Scientist: The target is a bacterial RNA polymerase sigma-70 factor of the ECF subfamily, or perhaps one domain of it. Sigma factors guide RNA polymerase to promoters.
Target sequence: MNLTSDDILLIELRKGNNGAYDQLFLKYYNALCLHAYFLLKNEEEARELVQLFFVDLWEKKKFFLLEGSVKNYFYQSIKNRCMNHMRDEARKRRKQLEWEQHFSEYEDDLETSPSEDLFLLIDKAVEQLPIQRREALRLVYLQNKKYQEAAKIMGISVNSLKTHLKLGLKNLREGLNITKEA
The binder is a 66-residue minibinder, and it is the first baseline.
Starting binder: MDDDLFFKLQLIYGVWRMIAKMRKKGKSKEEMREAVREAIEMAKGMKELSEGFIKDLEEEAEDLIN

This is the structural model for those sequences.
Amino acid sequence: MNLTSDDILLIELRKGNNGAYDQLFLKYYNALCLHAYFLLKNEEEARELVQLFFVDLWEKKKFFLLEGSVKNYFYQSIKNRCMNHMRDEARKRRKQLEWEQHFSEYEDDLETSPSEDLFLLIDKAVEQLPIQRREALRLVYLQNKKYQEAAKIMGISVNSLKTHLKLGLKNLREGLNITKEA
Amino acid sequence: MDDDLFFKLQLIYGVWRMIAKMRKKGKSKEEMREAVREAIEMAKGMKELSEGFIKDLEEEAEDLIN
């Protein structure tokens, strides 16, 4: 009969025992996902948030900063990450609305393309990009890779990556019929 | 296309359309640059946008103005 407690697992984790990390993950993962789900109301986001928490816990050695019970630390950490996520989403929505209002002011004609048409237009323009320009755009803008990391993934220099991005955006502008002529 | 990618690309597109409309109305290059500066300040307030994206947006706008 082995009475393994969170304190014992934390001690072993601090010693670098990968098995202790796995046991803490298995013990808490589903419960933390449920906790995050009740806050976020989105299952995929809840799972991703909890997975990133465990990655950070291990990679950044945050278990050395842990005070009090492991359970309380885990649940408070997830709550804080959920609250930050929701705050960021609300701020993003407000900024998007401000951007849309600012754009309407400068466009001032009420003739607008339906959102679906704009989405298809831009999507088609992206599909028409040469492969390296499209890949650079996806790594940097979709996957949020820093320029150096994206360049390493593509096996090219940082300057070449920036060139692919610049030319890719120029191709998009031209494909979307934005010209310098008045 | 992913919604996050579309969000970023439609921001760039919005700036391009703003510049094109201002040019069609006969606005000066400096007036267009001022409008771009305002849009850039709004974009800097969006935590989801990287410094690299903001720089790309600035460069694309300046290229279109010139």
Where does it sit?

Colleague: Mostly on a greasy surface. The binder's helix 1 lays Phe6, Leu9, Tyr13 and Trp16 along target residues Leu118, Phe119, Ile122, Leu169, Leu172 and Ile178. Helix 3 runs beside it, with Asp56 at the target's Tyr141 and Tyr147, and Glu60 at Arg173. Structures and binding effects alike are computed, not measured, and could be wrong.

Scientist: First design: Gln10Asn/Leu57Ile. Gln10, on helix 1, only grazes the target's Leu118 and Ile122, and Leu57, on helix 3, has no steady contact. Hypothetically, would this pair make the binder better or worse at binding the target?

Colleague: Worse, by prediction, so the baseline stays. Asn10 now brushes Leu34 and Phe38, while Ile57 still touches nothing steadily. Elsewhere, Phe6 loses Leu118 and Ile122. Asn's shorter side chain may reach less well, but the contacts don't separate the two swaps.

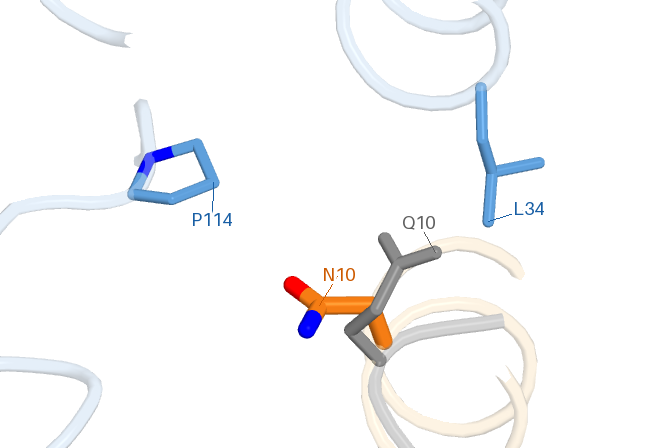
Close-up of Gln10Asn near target residues Leu34 and Pro114, with the old side chain gray, the new one orange and the target's residues blue. These views use one predicted model apiece and draw its polar contacts as dashes; the text follows the consensus of the predictions, so the two can differ.

Scientist: Next, Arg17Asn/Leu64Tyr. Arg17, on helix 1, lightly touches Ile178. Leu64, near the end of helix 3, lies against Ile178 and Lys180. Is this design likely to gain or lose affinity?

Colleague: Likely to lose predicted affinity; the baseline is unchanged. Tyr64 meets Arg173 and Ile178 but gives up Lys180, and Asn17 still only grazes Ile178. Glu60 also loses Leu169. Tyr's polar hydroxyl may suit this greasy spot poorly, though Arg17Asn could share the blame.

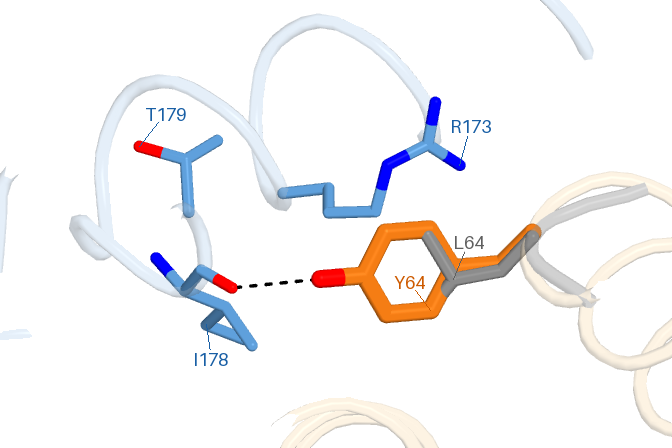
Close-up of Leu64Tyr with target residues Arg173, Ile178 and Thr179.

Scientist: Phe7Leu/Glu38Asn, then. Neither Phe7 on helix 1 nor Glu38 on helix 2 has a steady target contact. Choose one label: beneficial, detrimental or neutral.

Colleague: Neutral, as predicted, and the baseline stays. Leu7 settles against the target's Asn30 and Ala31, Asn38 brushes Tyr37, and the binder's Met42 picks up Cys33. The contacts don't explain why these additions bring no gain.

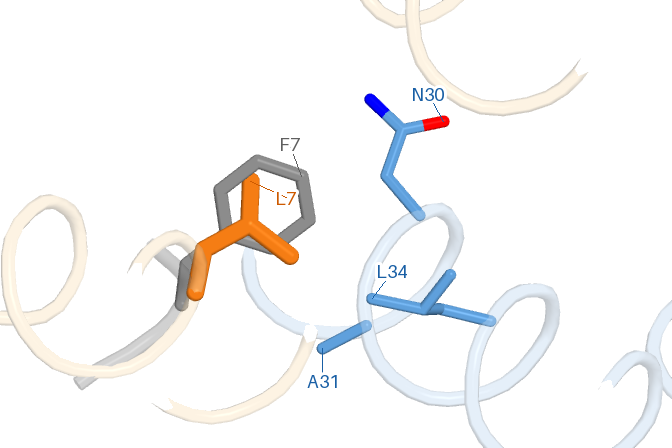
Close-up of Phe7Leu with target residues Asn30, Ala31 and Leu34.

Scientist: Leu11Trp/Asp56Phe. Leu11, on helix 1, has no steady contact. Asp56, on helix 3, hydrogen-bonds to Tyr141 and Tyr147. Verdict?

Colleague: Detrimental, the model expects, so the baseline holds. The binder shifts. Trp11 finds the target's Trp99 and Phe103, and Phe56 touches Tyr141 and Leu169, but Phe56 cannot replace Asp's hydrogen bonds to the two tyrosines. That loss is a likely cause, though Trp11 may contribute.

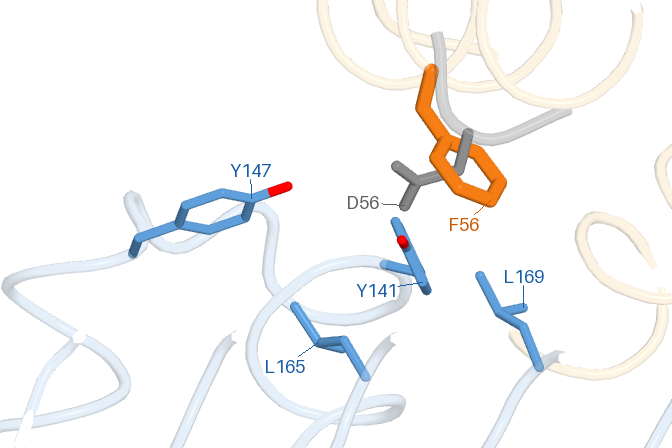
Close-up of Asp56Phe with target residues Tyr141, Tyr147, Leu165 and Leu169.

Scientist: Glu59Asp/Leu64Phe. Glu59, on helix 3, touches nothing steadily; Leu64 rests on Ile178 and Lys180. Positive, negative or null for affinity?

Colleague: Positive, most likely, and this design becomes the new baseline. Phe64 covers Arg173, Ile178, Thr179 and Lys180, while Asp59 still makes no steady contact. Phe's larger, fully nonpolar ring probably fills this spot better than Leu. The binder's Lys21 also gains a hydrogen bond to the backbone of Glu105.

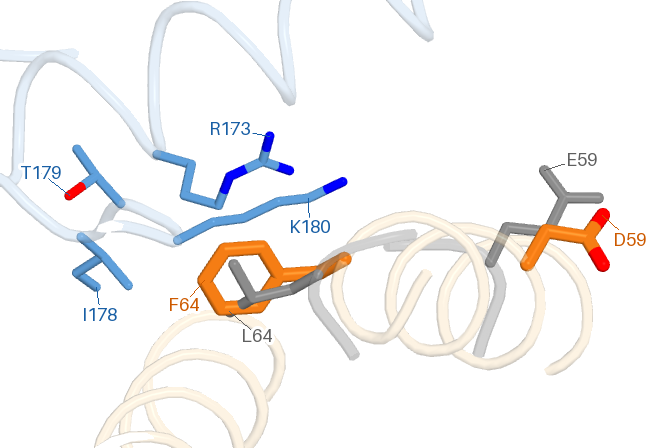
Close-up of Leu64Phe and Glu59Asp with target residues Arg173, Ile178, Thr179 and Lys180.

Scientist: On that baseline, Phe6His/Ala39Glu. Phe6, on helix 1, presses on Leu118, Phe119 and Ile122. Ala39, on helix 2, sits against Trp99 and Phe103. Hypothetically, better or worse at binding?

Colleague: Much worse, by prediction; the baseline stays. His6 keeps Phe119 and Ile122 and hydrogen-bonds to Phe119's backbone, but loses Leu118. Glu39 has no steady contact. Both swaps put polar groups where greasy ones sat, which probably hurts, and nothing here separates them.

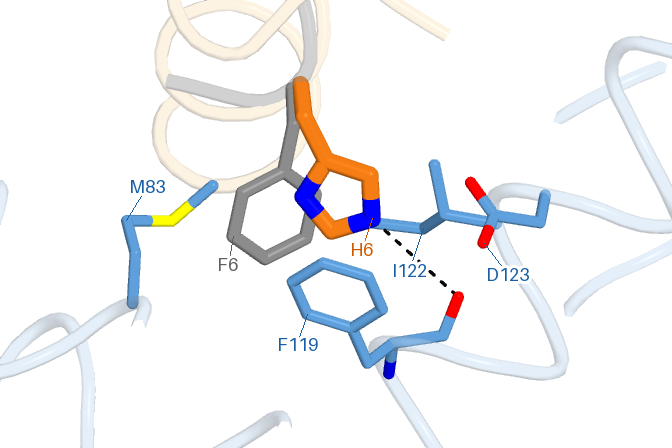
Close-up of Phe6His with target residues Met83, Phe119, Ile122 and Asp123.

Scientist: Arg23Lys/Gly52Asn. Arg23, late in helix 1, lies along Lys180; Gly52, at the start of helix 3, has no steady contact. Is affinity likely to be gained or lost?

Colleague: Likely neither; predicted affinity roughly holds, and so does the baseline. Lys23 loses its steady contact, while Asn52 gains Tyr147. The binder shifts, bringing Phe7 onto Asn30 and Ala31. Gains and losses may simply offset each other.

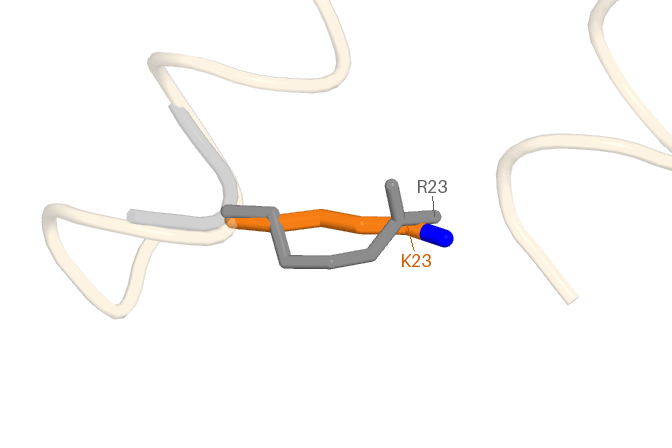
Close-up of Arg23Lys, with no target residue close enough to be drawn.

Scientist: Leu5Ala/Glu38Tyr. Leu5, early in helix 1, presses on Leu142, and Glu38, on helix 2, grazes His102. Beneficial, detrimental or neutral?

Colleague: Detrimental, according to the predictions, so the baseline remains. Ala5 only grazes Tyr141 and Leu142. Tyr38 gains contact with the target's Tyr37, including a hydrogen bond from its own backbone. Ala is probably too small to fill Leu's place, but the binder also shifts, and Tyr38 may matter.

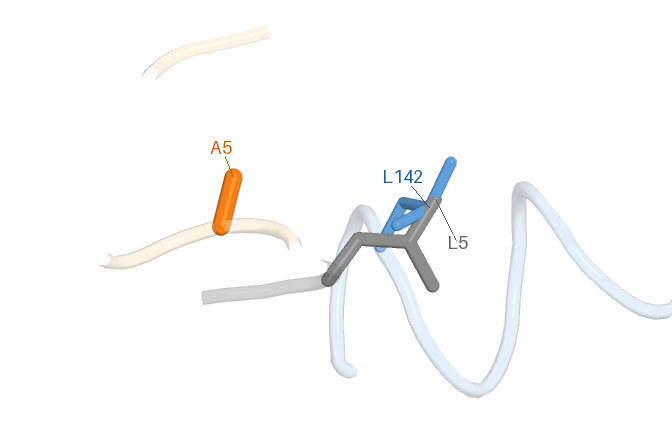
Close-up of Leu5Ala with target residue Leu142.

Scientist: Arg23Lys again, now with Glu48Asn. Arg23 still lies along Lys180. Glu48, in a loop, forms a salt bridge with Arg91 and touches Lys92. Verdict?

Colleague: Neutral, in the model's estimate; no change of baseline. Lys23 now hydrogen-bonds to Lys180's backbone, and Asn48 loses its steady contacts. The binder shifts, and Gln10 reaches Ala31's backbone. Losing the salt bridge at 48 is perhaps offset by these new contacts.

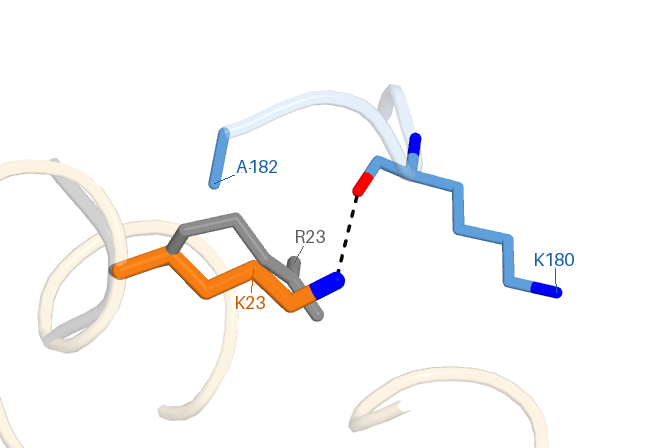
Close-up of Arg23Lys with target residues Lys180 and Ala182.

Scientist: Leu11Val/Trp16Gln, both on helix 1. Leu11 touches Trp99; Trp16 covers Leu169, Leu172, Arg173 and Ile178. Positive, negative or null?

Colleague: Negative, most likely, and strongly so; the baseline stays. Gln16 keeps Arg173 and Ile178 but loses both leucines. Val11 moves to Leu34 as the binder shifts. Trading a large aromatic ring for a smaller polar chain probably costs greasy contact, though Leu11Val is not excluded as a contributor.

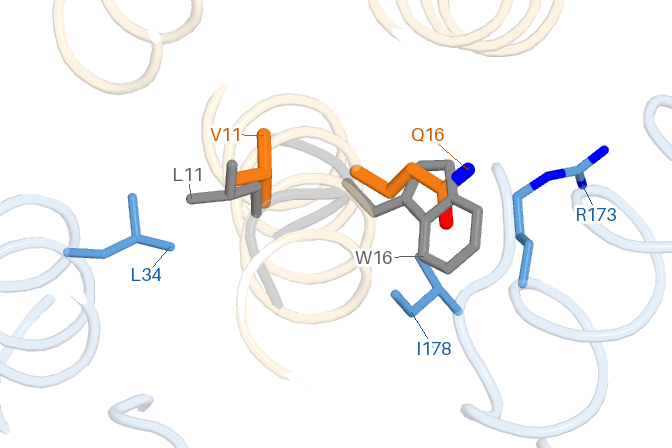
Close-up of Trp16Gln and Leu11Val with target residues Leu34, Arg173 and Ile178.

Scientist: Glu38Lys/Asp63Tyr. Glu38 grazes His102, and Asp63, late in helix 3, is lightly in touch with Lys166 and Lys180. Hypothetically, does this bind better or worse?

Colleague: Far worse, the predictions say, so the baseline is kept. Lys38 rests on His102, and Tyr63 makes a backbone hydrogen bond to Lys180. Glu48 loses its salt bridge with Arg91. Removing Asp63's negative charge beside two lysines may hurt, but Glu38Lys also changes the charge.

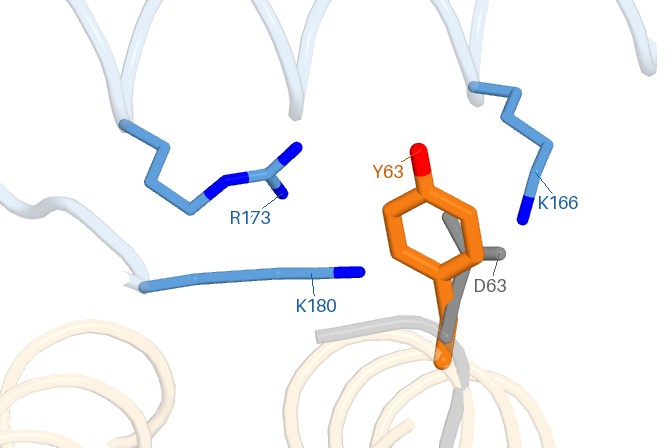
Close-up of Asp63Tyr with target residues Lys166, Arg173 and Lys180.

Scientist: Phe6Leu/Arg17Lys. Phe6 presses on Leu118, Phe119 and Ile122; Arg17 pairs with Glu107 and touches Ile178. Gain or loss of affinity?

Colleague: Likely a large loss in predicted affinity; the baseline stands. Leu6 keeps Phe119 and Ile122 but not Leu118. Lys17 keeps Ile178 but not the salt bridge. Met1 also loses Phe119 and Ile122. Leu is greasy but smaller than Phe, so size may matter at 6; Arg17Lys may add to the loss.

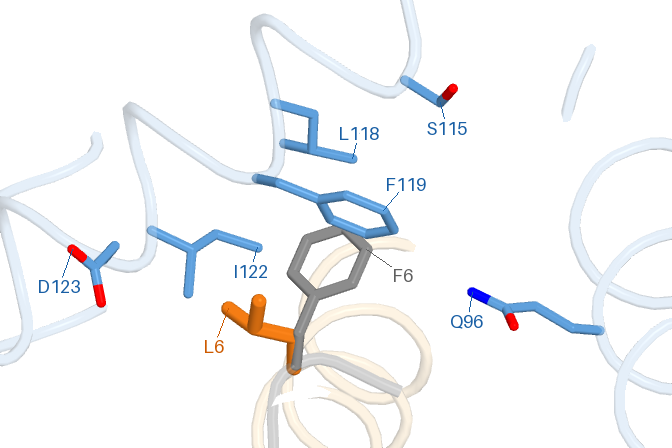
Close-up of Phe6Leu with target residues Gln96, Ser115, Leu118, Phe119, Ile122 and Asp123.

Scientist: Gly14Asp/Asp56Glu. Gly14, on helix 1, grazes Trp99 and Phe103; Asp56 hydrogen-bonds to Tyr141 and Tyr147. Which label fits?

Colleague: Neutral, by prediction, with the baseline unchanged. Glu56 still touches both tyrosines but hydrogen-bonds only to Tyr147. Asp14 hydrogen-bonds to His35, and the binder shifts. Glu keeps the acidic group, which may be why the design holds up.

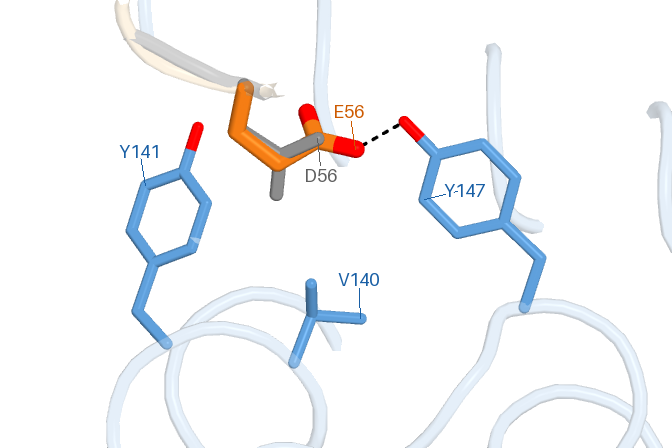
Close-up of Asp56Glu with target residues Val140, Tyr141 and Tyr147.

Scientist: Met46Leu/Gly52Asn. Met46, at the end of helix 2, touches Lys95 and Trp99; Gly52 has no steady contact. Verdict?

Colleague: Beneficial, the model predicts, and this is the new baseline. Leu46 nestles against Asn30, Cys33 and Leu34, with a backbone hydrogen bond to Asn30, and Asn52 meets Tyr147. The binder shifts, and Phe7 gains Asn30. Leu46's greasy fit probably helps, but the swaps' shares can't be separated.

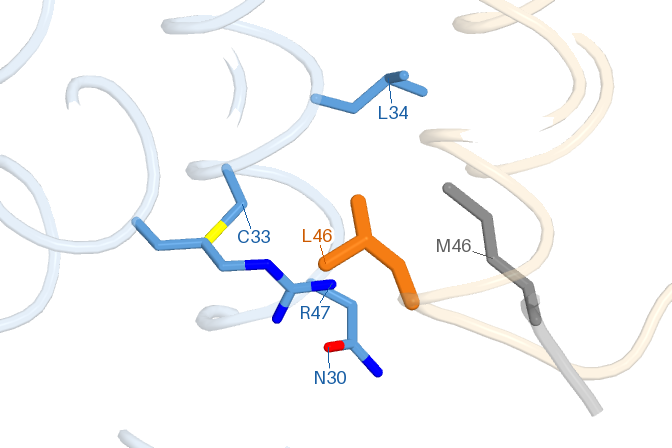
Close-up of Met46Leu with target residues Asn30, Cys33, Leu34 and Arg47.

Scientist: From there, Gly45Arg/Glu60Ile. Gly45, on helix 2, makes a backbone hydrogen bond to Arg47. Glu60, on helix 3, touches Leu169 and pairs with Arg173. Positive, negative or null?

Colleague: Null, most likely; the baseline stays. Arg45 pairs with Glu43 but sits near the like-charged Arg47. Ile60 keeps Leu169 and gives up the salt bridge. The new pairing at 45 may offset the one lost at 60.

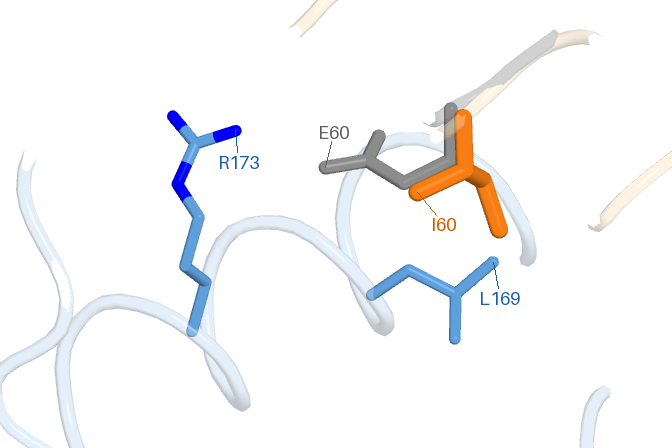
Close-up of Glu60Ile with target residues Leu169 and Arg173.

Scientist: Which design stands as the overall best?

Colleague: The Met46Leu/Gly52Asn design, which also carries Glu59Asp and Leu64Phe. It is predicted to bind far better than the starting binder.
Final design: MDDDLFFKLQLIYGVWRMIAKMRKKGKSKEEMREAVREAIEMAKGLKELSENFIKDLEDEAEDFIN

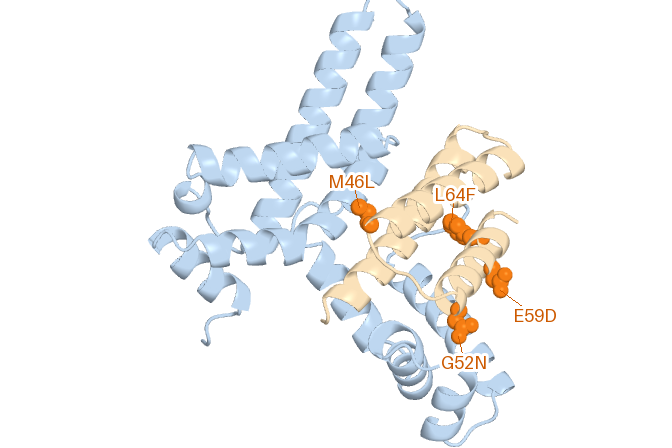
The whole final complex, with the target pale blue, the binder pale orange and the side chains that differ from the start as orange spheres.

Scientist: So what does this target want from a binder?

Colleague: The predictions favor large greasy side chains on helix 1. Phe6 belongs over Leu118, Phe119 and Ile122: both His and Leu there come with large predicted losses, though each has a partner swap. Trp16 over Leu169 and Leu172 looks similarly valuable, and Leu5 at Leu142 should not shrink to Ala.

On helix 3, position 64 favors Phe, while Tyr appears in a losing pair. Position 56 wants an acid facing Tyr141 and Tyr147: Asp or Glu seems acceptable, Phe doesn't. Asp63 is best left near the lysines, with the caveat that its one test is paired. Leu46, on helix 2, suits the pocket of Asn30, Cys33 and Leu34.

Other positions look more tolerant. Arg23 accepts Lys in two neutral designs, and the salt bridges from Glu48 and Glu60 can each go without a predicted net loss, at least alongside their partner swaps. What to avoid, then, is polar or undersized side chains over the greasy surface, and losing the acid at 56. New contacts alone don't promise a gain.